# Designing a minibinder against ribosome-binding factor A

A protein surface that mixes greasy side chains, exposed backbone and charged groups poses a chemical problem: a partner must bury the grease without stranding the polar atoms. This site on bacterial ribosome-binding factor A offered such a mixture, spread over helices, strands and loops. Every structure here was computed, and every gain or loss in binding was a prediction rather than a measurement.

Target sequence: MSRRIEQVNEILRSELANLITGNLEMDGCLITVISVKTSPDLRHARVSVSVLPEHLTGTALQEIRKKNSLFSRVLKKKLNLKLIPKFNWVVDANERYAAEINRAIDEMKNT

Starting binder, 68 residues in three helices: QLFEFVEAFSRLMGFSDEESEDLRRFVQYHYRIRARNLPGGDPAERRRRVERELARFFAPLIRRAARR

Each design was made from, and compared with, the best one so far, called the incumbent. All changes were in the binder, and residues of its partner are marked as the target's.

## Helix 2 and the target's strand

Design 1 made the change R34→H. The arginine had rested on target T32, hydrogen-bonding to it and to the backbone of target I31. The variant was predicted to bind better and became the incumbent. Histidine hydrogen-bonded to target T21 and the backbone of target A17, I31 and V33, while lying against A17 and T32. A compact polar ring probably suited this junction of helix and strand better than a long, flexible cation.

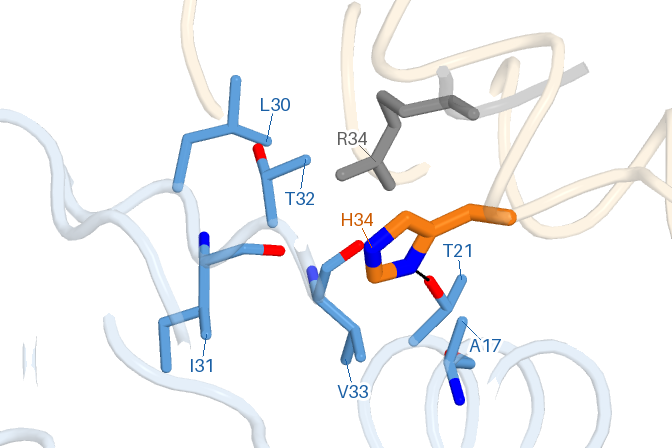
R34→H beside target A17, T21 and I31 to V33, with the old side chain gray, the new one orange and the target blue. Throughout, dashed lines are the polar contacts of just the one model drawn; the text follows the consensus of the predictions, so the two can differ.

Design 2 combined E19→Q, L23→I, I33→V and H34→R. E19 had formed a salt bridge with target R103, L23 and I33 had touched target I101 and R13, and H34 had linked helix to strand. It was predicted to bind much worse. Q19 lacked the salt bridge, I23 touched target E100 and I101, V33 shifted to target T32 and I34, and R34 resumed its original contacts. Losing histidine plausibly contributed, given design 1.

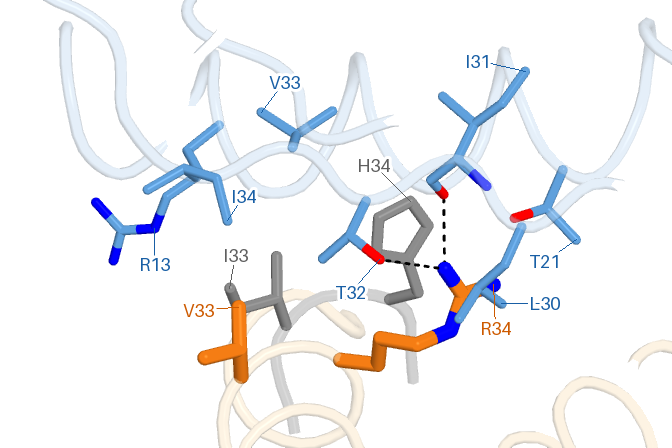
H34→R and I33→V near target R13, T32 and I34.

## Helix 3 and the hydrophobic patch

Design 3 carried E19→I, L23→V, F57→W and A65→K. E19 and L23 had met target R103 and I101, A65 had grazed target M108, and F57 had covered target G28, C29, L30, L52 and I101. The set was predicted to be very harmful, and no reliable complex emerged. Tryptophan may have been too bulky, though it was not tested alone.

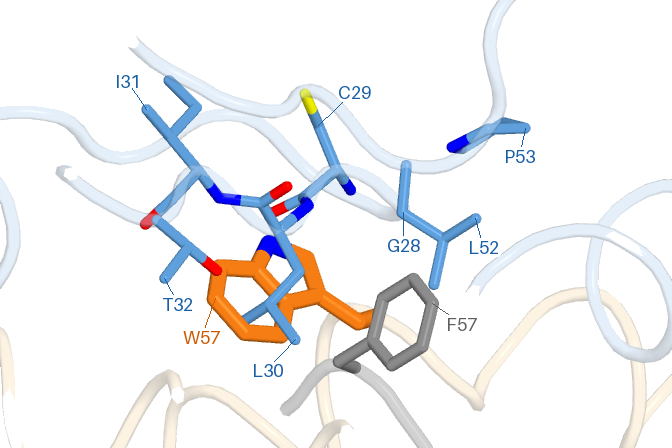
F57→W, overlaid on the incumbent's pose, near target C29, L30 and L52.

Design 4 tried R64→D. Arginine had lain along target M108 and hydrogen-bonded to its backbone. Binding was predicted to be much worse, with the binder's placement uncertain. Short, anionic aspartate presumably could neither cover the methionine nor donate that bond.

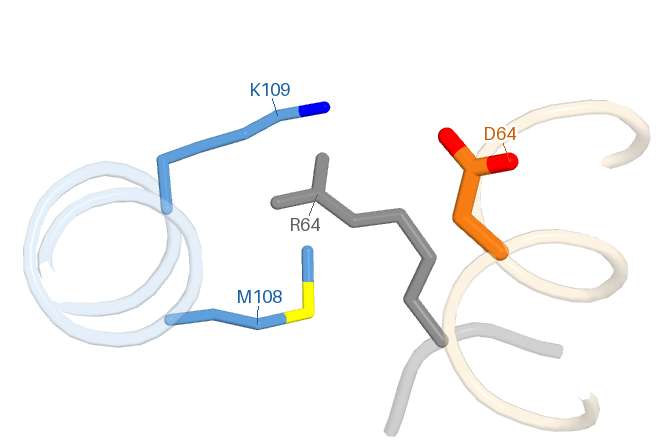
R64→D beside target M108 and K109.

Design 5 brought together F9→H, L54→I, F57→G and R64→I. F9 had touched target A104 and M108, L54 target L30, F57 the patch around target L52, and R64 target M108. This variant was predicted to bind far worse and could not be positioned with confidence. Stripping away a central ring, with a flexible glycine left in the helix, was a likely contributor.

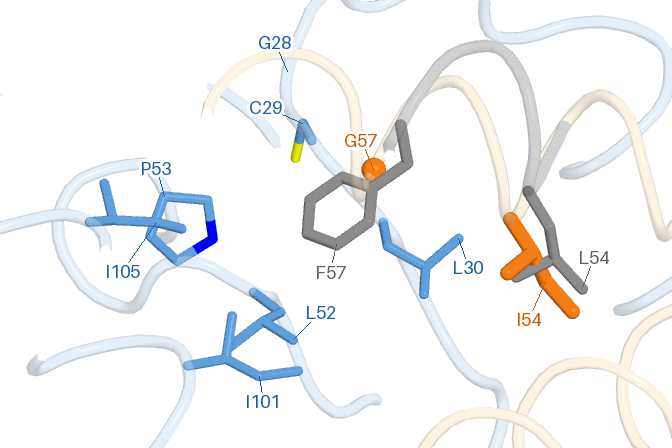
F57→G and L54→I, overlaid on the incumbent's pose, near target L30, L52 and I101.

## The central face and its charged border

Design 6 made the change F26→L, where the ring had contacted target L30, L52 and Y97. It was predicted to be strongly harmful, leaving no dependable binding arrangement. In these particular surroundings, leucine may have filled the space too poorly.

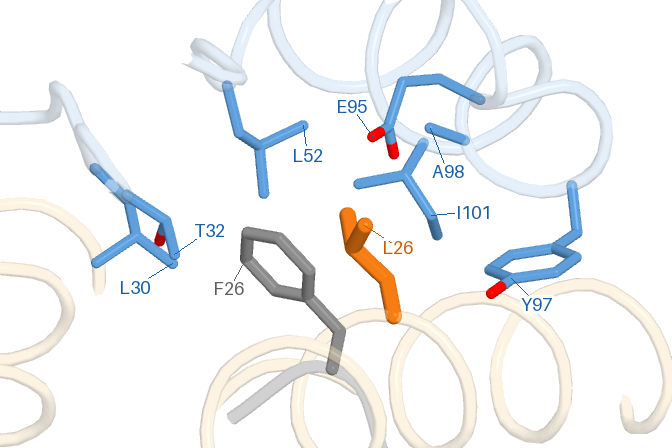
F26→L among target L30, L52 and Y97.

Design 7 combined R25→A, Y29→R, E53→Q and R67→A. R25 had sat near the like-charged target R96, Y29 had touched target T32, E53 had hydrogen-bonded to target T21, and R67 had lacked a lasting partner. The set was predicted to be harmless but no improvement, so the incumbent stayed. A25 removed the repulsion and R29 paired with target E95, but Q53 lost its hydrogen bond and binder E19 its salt bridge. Gains and losses may have cancelled.

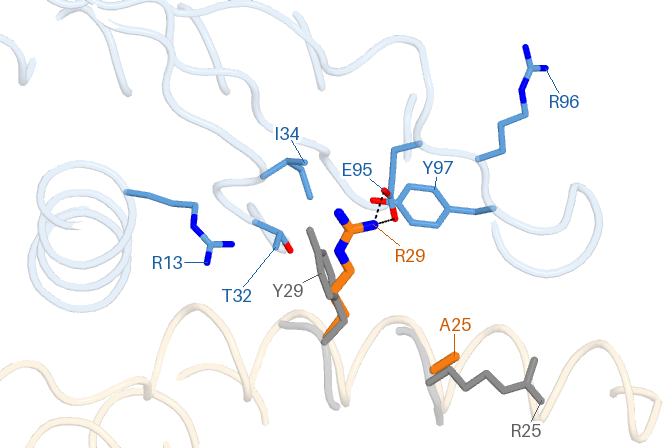
Y29→R and R25→A near target I34, E95 and R96.

Design 8 introduced E18→M, R49→L, L61→A and R64→E. E18 had made no lasting contact, R49 had brushed the region around target T21, L61 had covered target I105 and M108, and R64 had also held M108. The design was predicted to bind much worse, and its docking was unresolved. Shrinking L61 and again making position 64 acidic probably weakened the hold on that target helix.

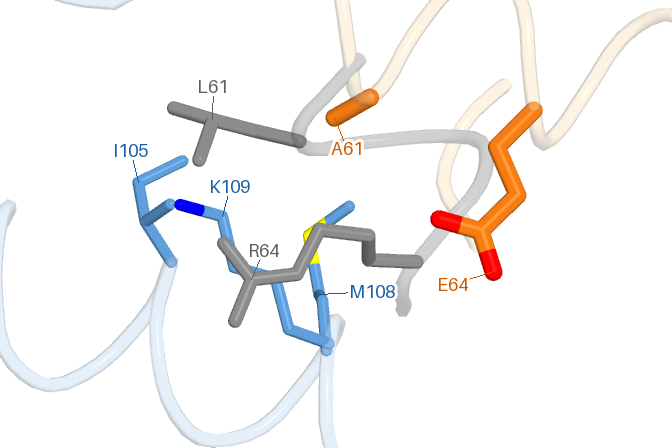
L61→A and R64→E beside target I105 and M108.

Design 9 tried R25→F, I33→W, V50→S and F57→M. R25 had neighbored target R96, I33 had touched target R13, V50 had grazed target T21, and F57 had spanned the hydrophobic patch. Together these were predicted to be very harmful, yielding no trustworthy complex. Flexible methionine may have been a poor substitute for a flat ring, but the other changes could also have been responsible.

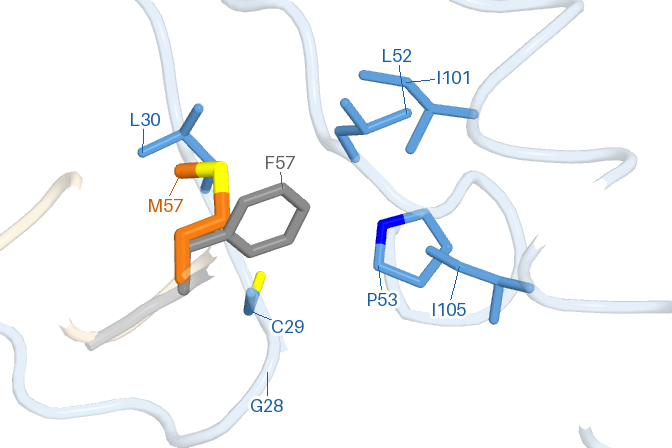
F57→M, overlaid on the incumbent's pose, near target L30, L52 and I101.

Design 10 joined F26→L, E53→Q, F57→Y and A65→L. Both phenylalanines had touched target L30 and L52, E53 had bonded to target T21, and A65 had skimmed target M108. Far worse binding was predicted, without a settled orientation. F26→L had already been costly alone, so tyrosine could not be singled out.

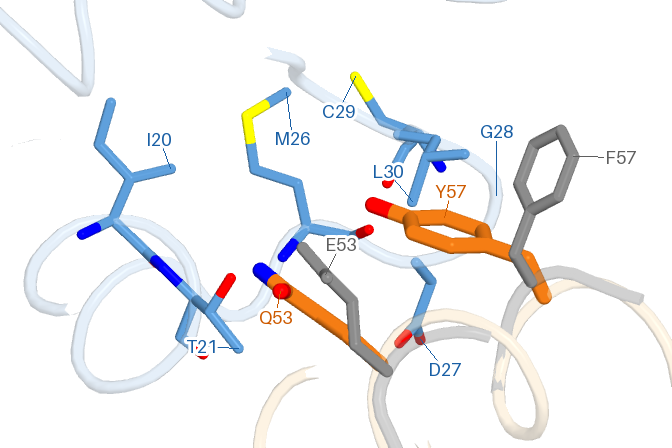
F57→Y and E53→Q, overlaid on the incumbent's pose, near target T21, C29 and L30.

Design 11 made F15→Y, D22→V, E53→D and R68→Q. F15 had lain against target E100 and A104, D22 had paired with target R96, E53 had bonded to target T21, and R68 had brushed target M108. It was predicted to bind much worse, and the modelled placement was unreliable. Loss of the D22 salt bridge was one possible cause.

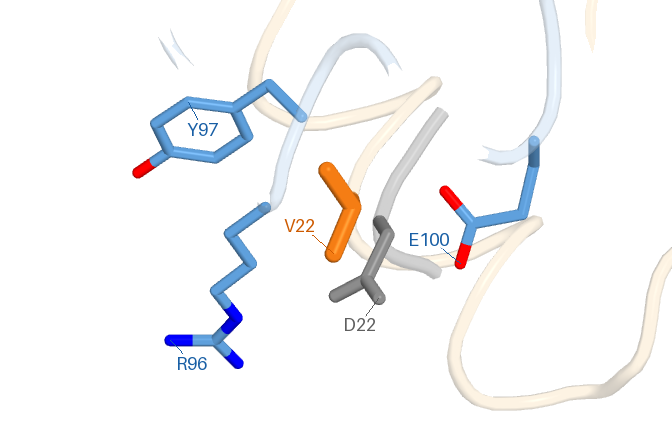
D22→V, overlaid on the incumbent's pose, near target R96, Y97 and E100.

Design 12 combined E19→M, R25→A, F26→L and P39→R. E19 had paired with target R103 but sat against the like-charged E100, R25 had neighbored target R96, F26 had covered target L30, L52 and Y97, and P39 had lacked a steady contact. The combination was predicted to be helpful and became the incumbent.

The binder shifted, placing M19 against target E100, A25 against target Y97, and L26 against target L52 and A98. Binder H30 gained a hydrogen bond to target E95, although R39 approached the like-charged target R13. Relieving two repulsions may have allowed a position in which leucine fitted. A change that was costly alone could thus belong to a favorable set.

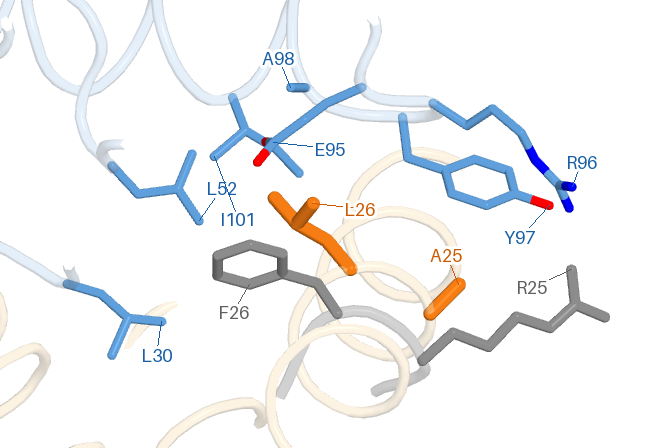
F26→L and R25→A near target L52, R96, Y97 and A98.

## The end of helix 2 and the rim

Design 13 carried H34→I, R36→A, L38→R and E53→K. H34 had hydrogen-bonded to target I31 and T32, and R36 to the backbone of target I34; L38 had grazed target N18, and E53 had touched target T21. It was predicted to bind far worse, with no clear docking. Neither isoleucine nor alanine has a side chain that can hydrogen-bond, which probably left the strand unsatisfied.

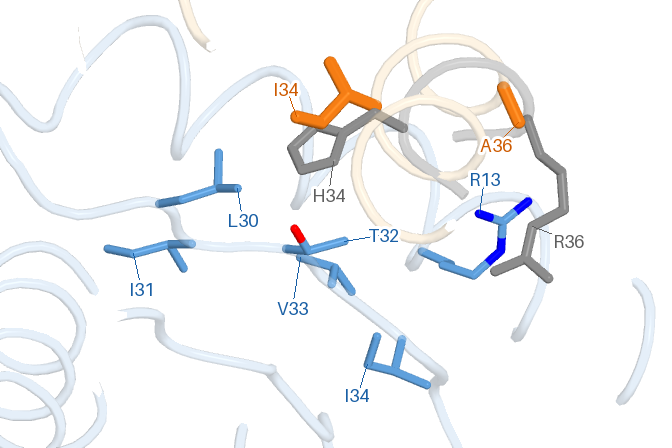
H34→I and R36→A along target I31 to I34.

Design 14 tried D22→E, R36→W, E53→G and L54→N. D22 had touched target Y97, R36 target R13 and I34, E53 target T21, and L54 target L30. These changes were predicted to be very harmful, and the complex was poorly defined. Losing the arginine's backbone bond or putting polar asparagine against target L30 might have explained it.

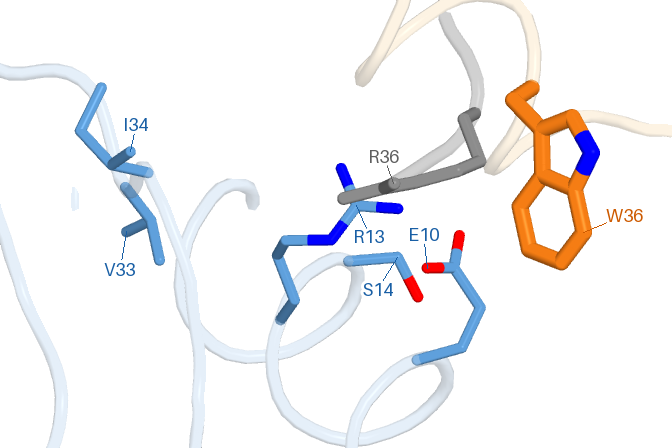
R36→W near target R13, V33 and I34.

Design 15 introduced E18→R, L38→E, E53→V and P60→G. E18 had lacked a steady partner, L38 had grazed target N18, E53 had touched target T21, and P60 had pressed on target D27 and G28. This variant was predicted to bind better and took over as incumbent. The new residues touched the target lightly at most, but binder L61 reached target G28 and binder R63 formed a salt bridge with target D27. Removing proline may have let helix 3 settle against that loop, though no design isolated the effect.

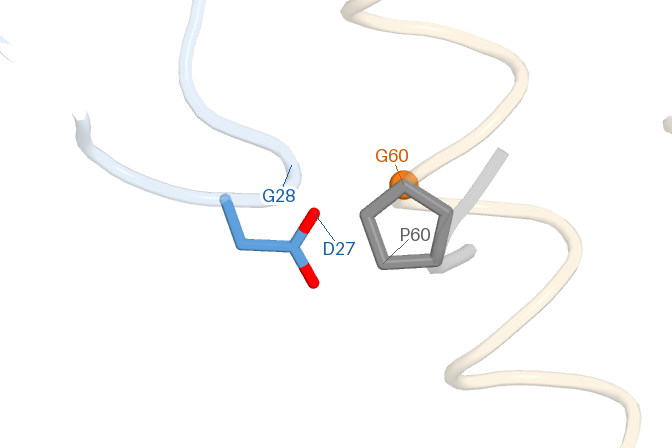
P60→G beside target D27 and G28.

## Across the binding face

Design 16 combined R18→Q, Y29→M, V53→I and F57→T. R18 had lacked a steady contact, Y29 had brushed target I34, N94 and E95, V53 had grazed target T21 and L30, and F57 had covered target G28, C29, L30 and L52. Binding was predicted to be much worse. M29 reached target E95 and I53 target T21, but T57 retained only target C29 and L30. The smaller side chain probably left the patch underfilled.

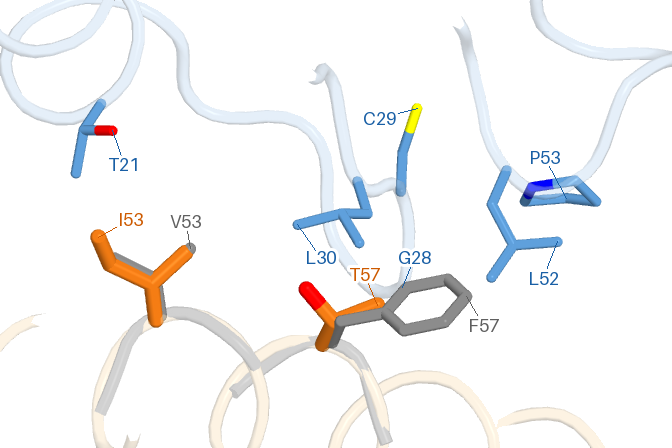
F57→T and V53→I near target T21, C29, L30 and L52.

Design 17 made R18→L, L23→V, N37→Q and R63→P. R18 had made no lasting contact, L23 had touched target I101, N37 had hydrogen-bonded to target R13, S14 and V33, and R63 had paired with target D27. The set was predicted to be strongly harmful, giving no credible complex. Glutamine may have overshot the asparagine's partners, while proline removed a salt bridge and could have bent the helix.

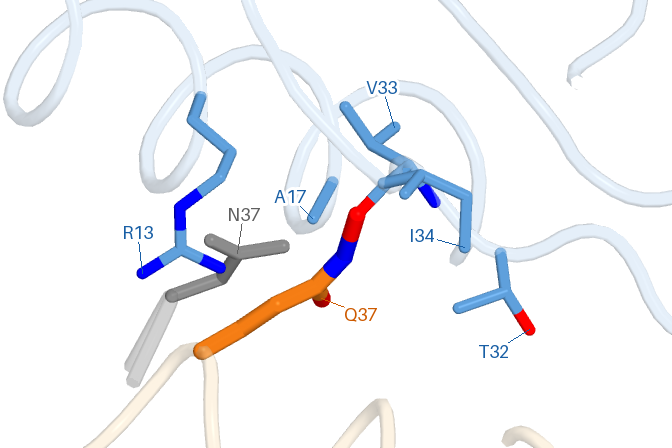
N37→Q near target R13, A17 and V33.

Design 18 brought R39→L, F57→S, G60→K and L61→W. R39 had touched target S14, F57 the patch around target L30, G60 had skimmed target D27 and G28, and L61 had met target G28 and I105. It was predicted to bind far worse, and its placement remained uncertain. Serine plausibly left a cavity while the larger residues crowded the loop.

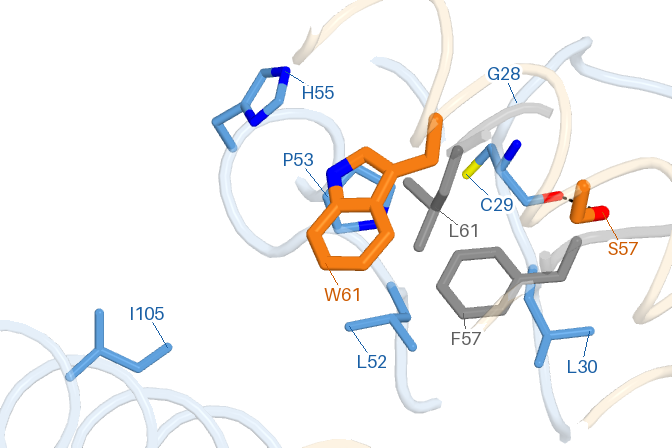
F57→S and L61→W near target G28, L30, L52 and I105.

Design 19 tried F9→W, E38→M, L61→Q and R68→K. F9 and R68 had rested on target M108, E38 had grazed target S14, and L61 had touched target G28 and I105. Much worse binding was predicted. W9 moved to target I101 and I105, K68 moved to target T111, and Q61 kept only I105, while the salt bridge to target D27 disappeared. Uncovering M108 and adding a polar group to the greasy face may both have mattered.

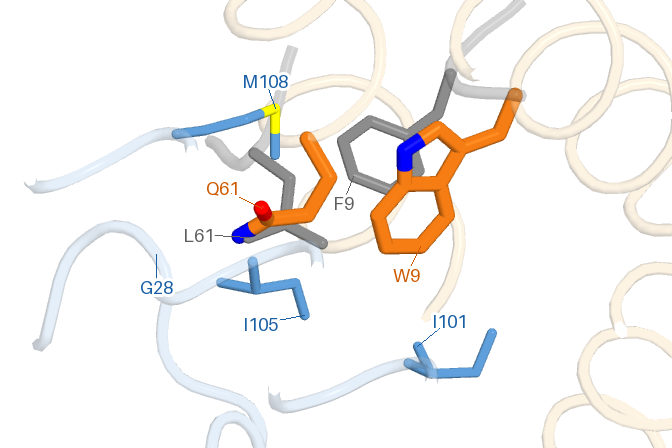
L61→Q and F9→W near target G28, I101, I105 and M108.

## What this target wants

The best design overall was design 15, which also retained the changes of designs 1 and 12. It was predicted to bind far better than the start, with a confidently modelled interface.

Final sequence: QLFEFVEAFSRLMGFSDRMSEDLRALVQYHYRIHARNERGGDPAERRRRVERVLARFFAGLIRRAARR

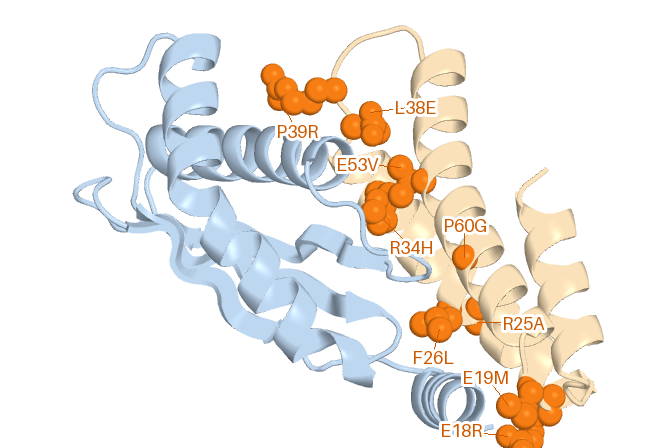
The final complex, with the target pale blue, the binder pale orange and side chains that differ from the start as orange spheres.

The predictions favored broad hydrophobic coverage. Binder F57, L54 and L26 covered target L30 and L52, while binder F9, M13, F15, L23 and L61 lined the target helix bearing I101, A104, I105 and M108. Every design that replaced F57 was predicted to bind much worse, although each carried other changes too.

Along the target's strand, the predictions favored well-placed hydrogen-bonding side chains at binder H30, H34, R36 and N37, with the clearest evidence for histidine over arginine at 34. At the edges, they favored arginine at binder 64 against target M108, and sets of changes that left binder 19 and 25 uncharged and let binder R63 reach target D27.

They argued against an acid at binder 64, against small or polar residues on the hydrophobic face, and against removing the strand's hydrogen-bond partners. Leucine at binder 26 was favored only with the accompanying changes and shifted position of design 12.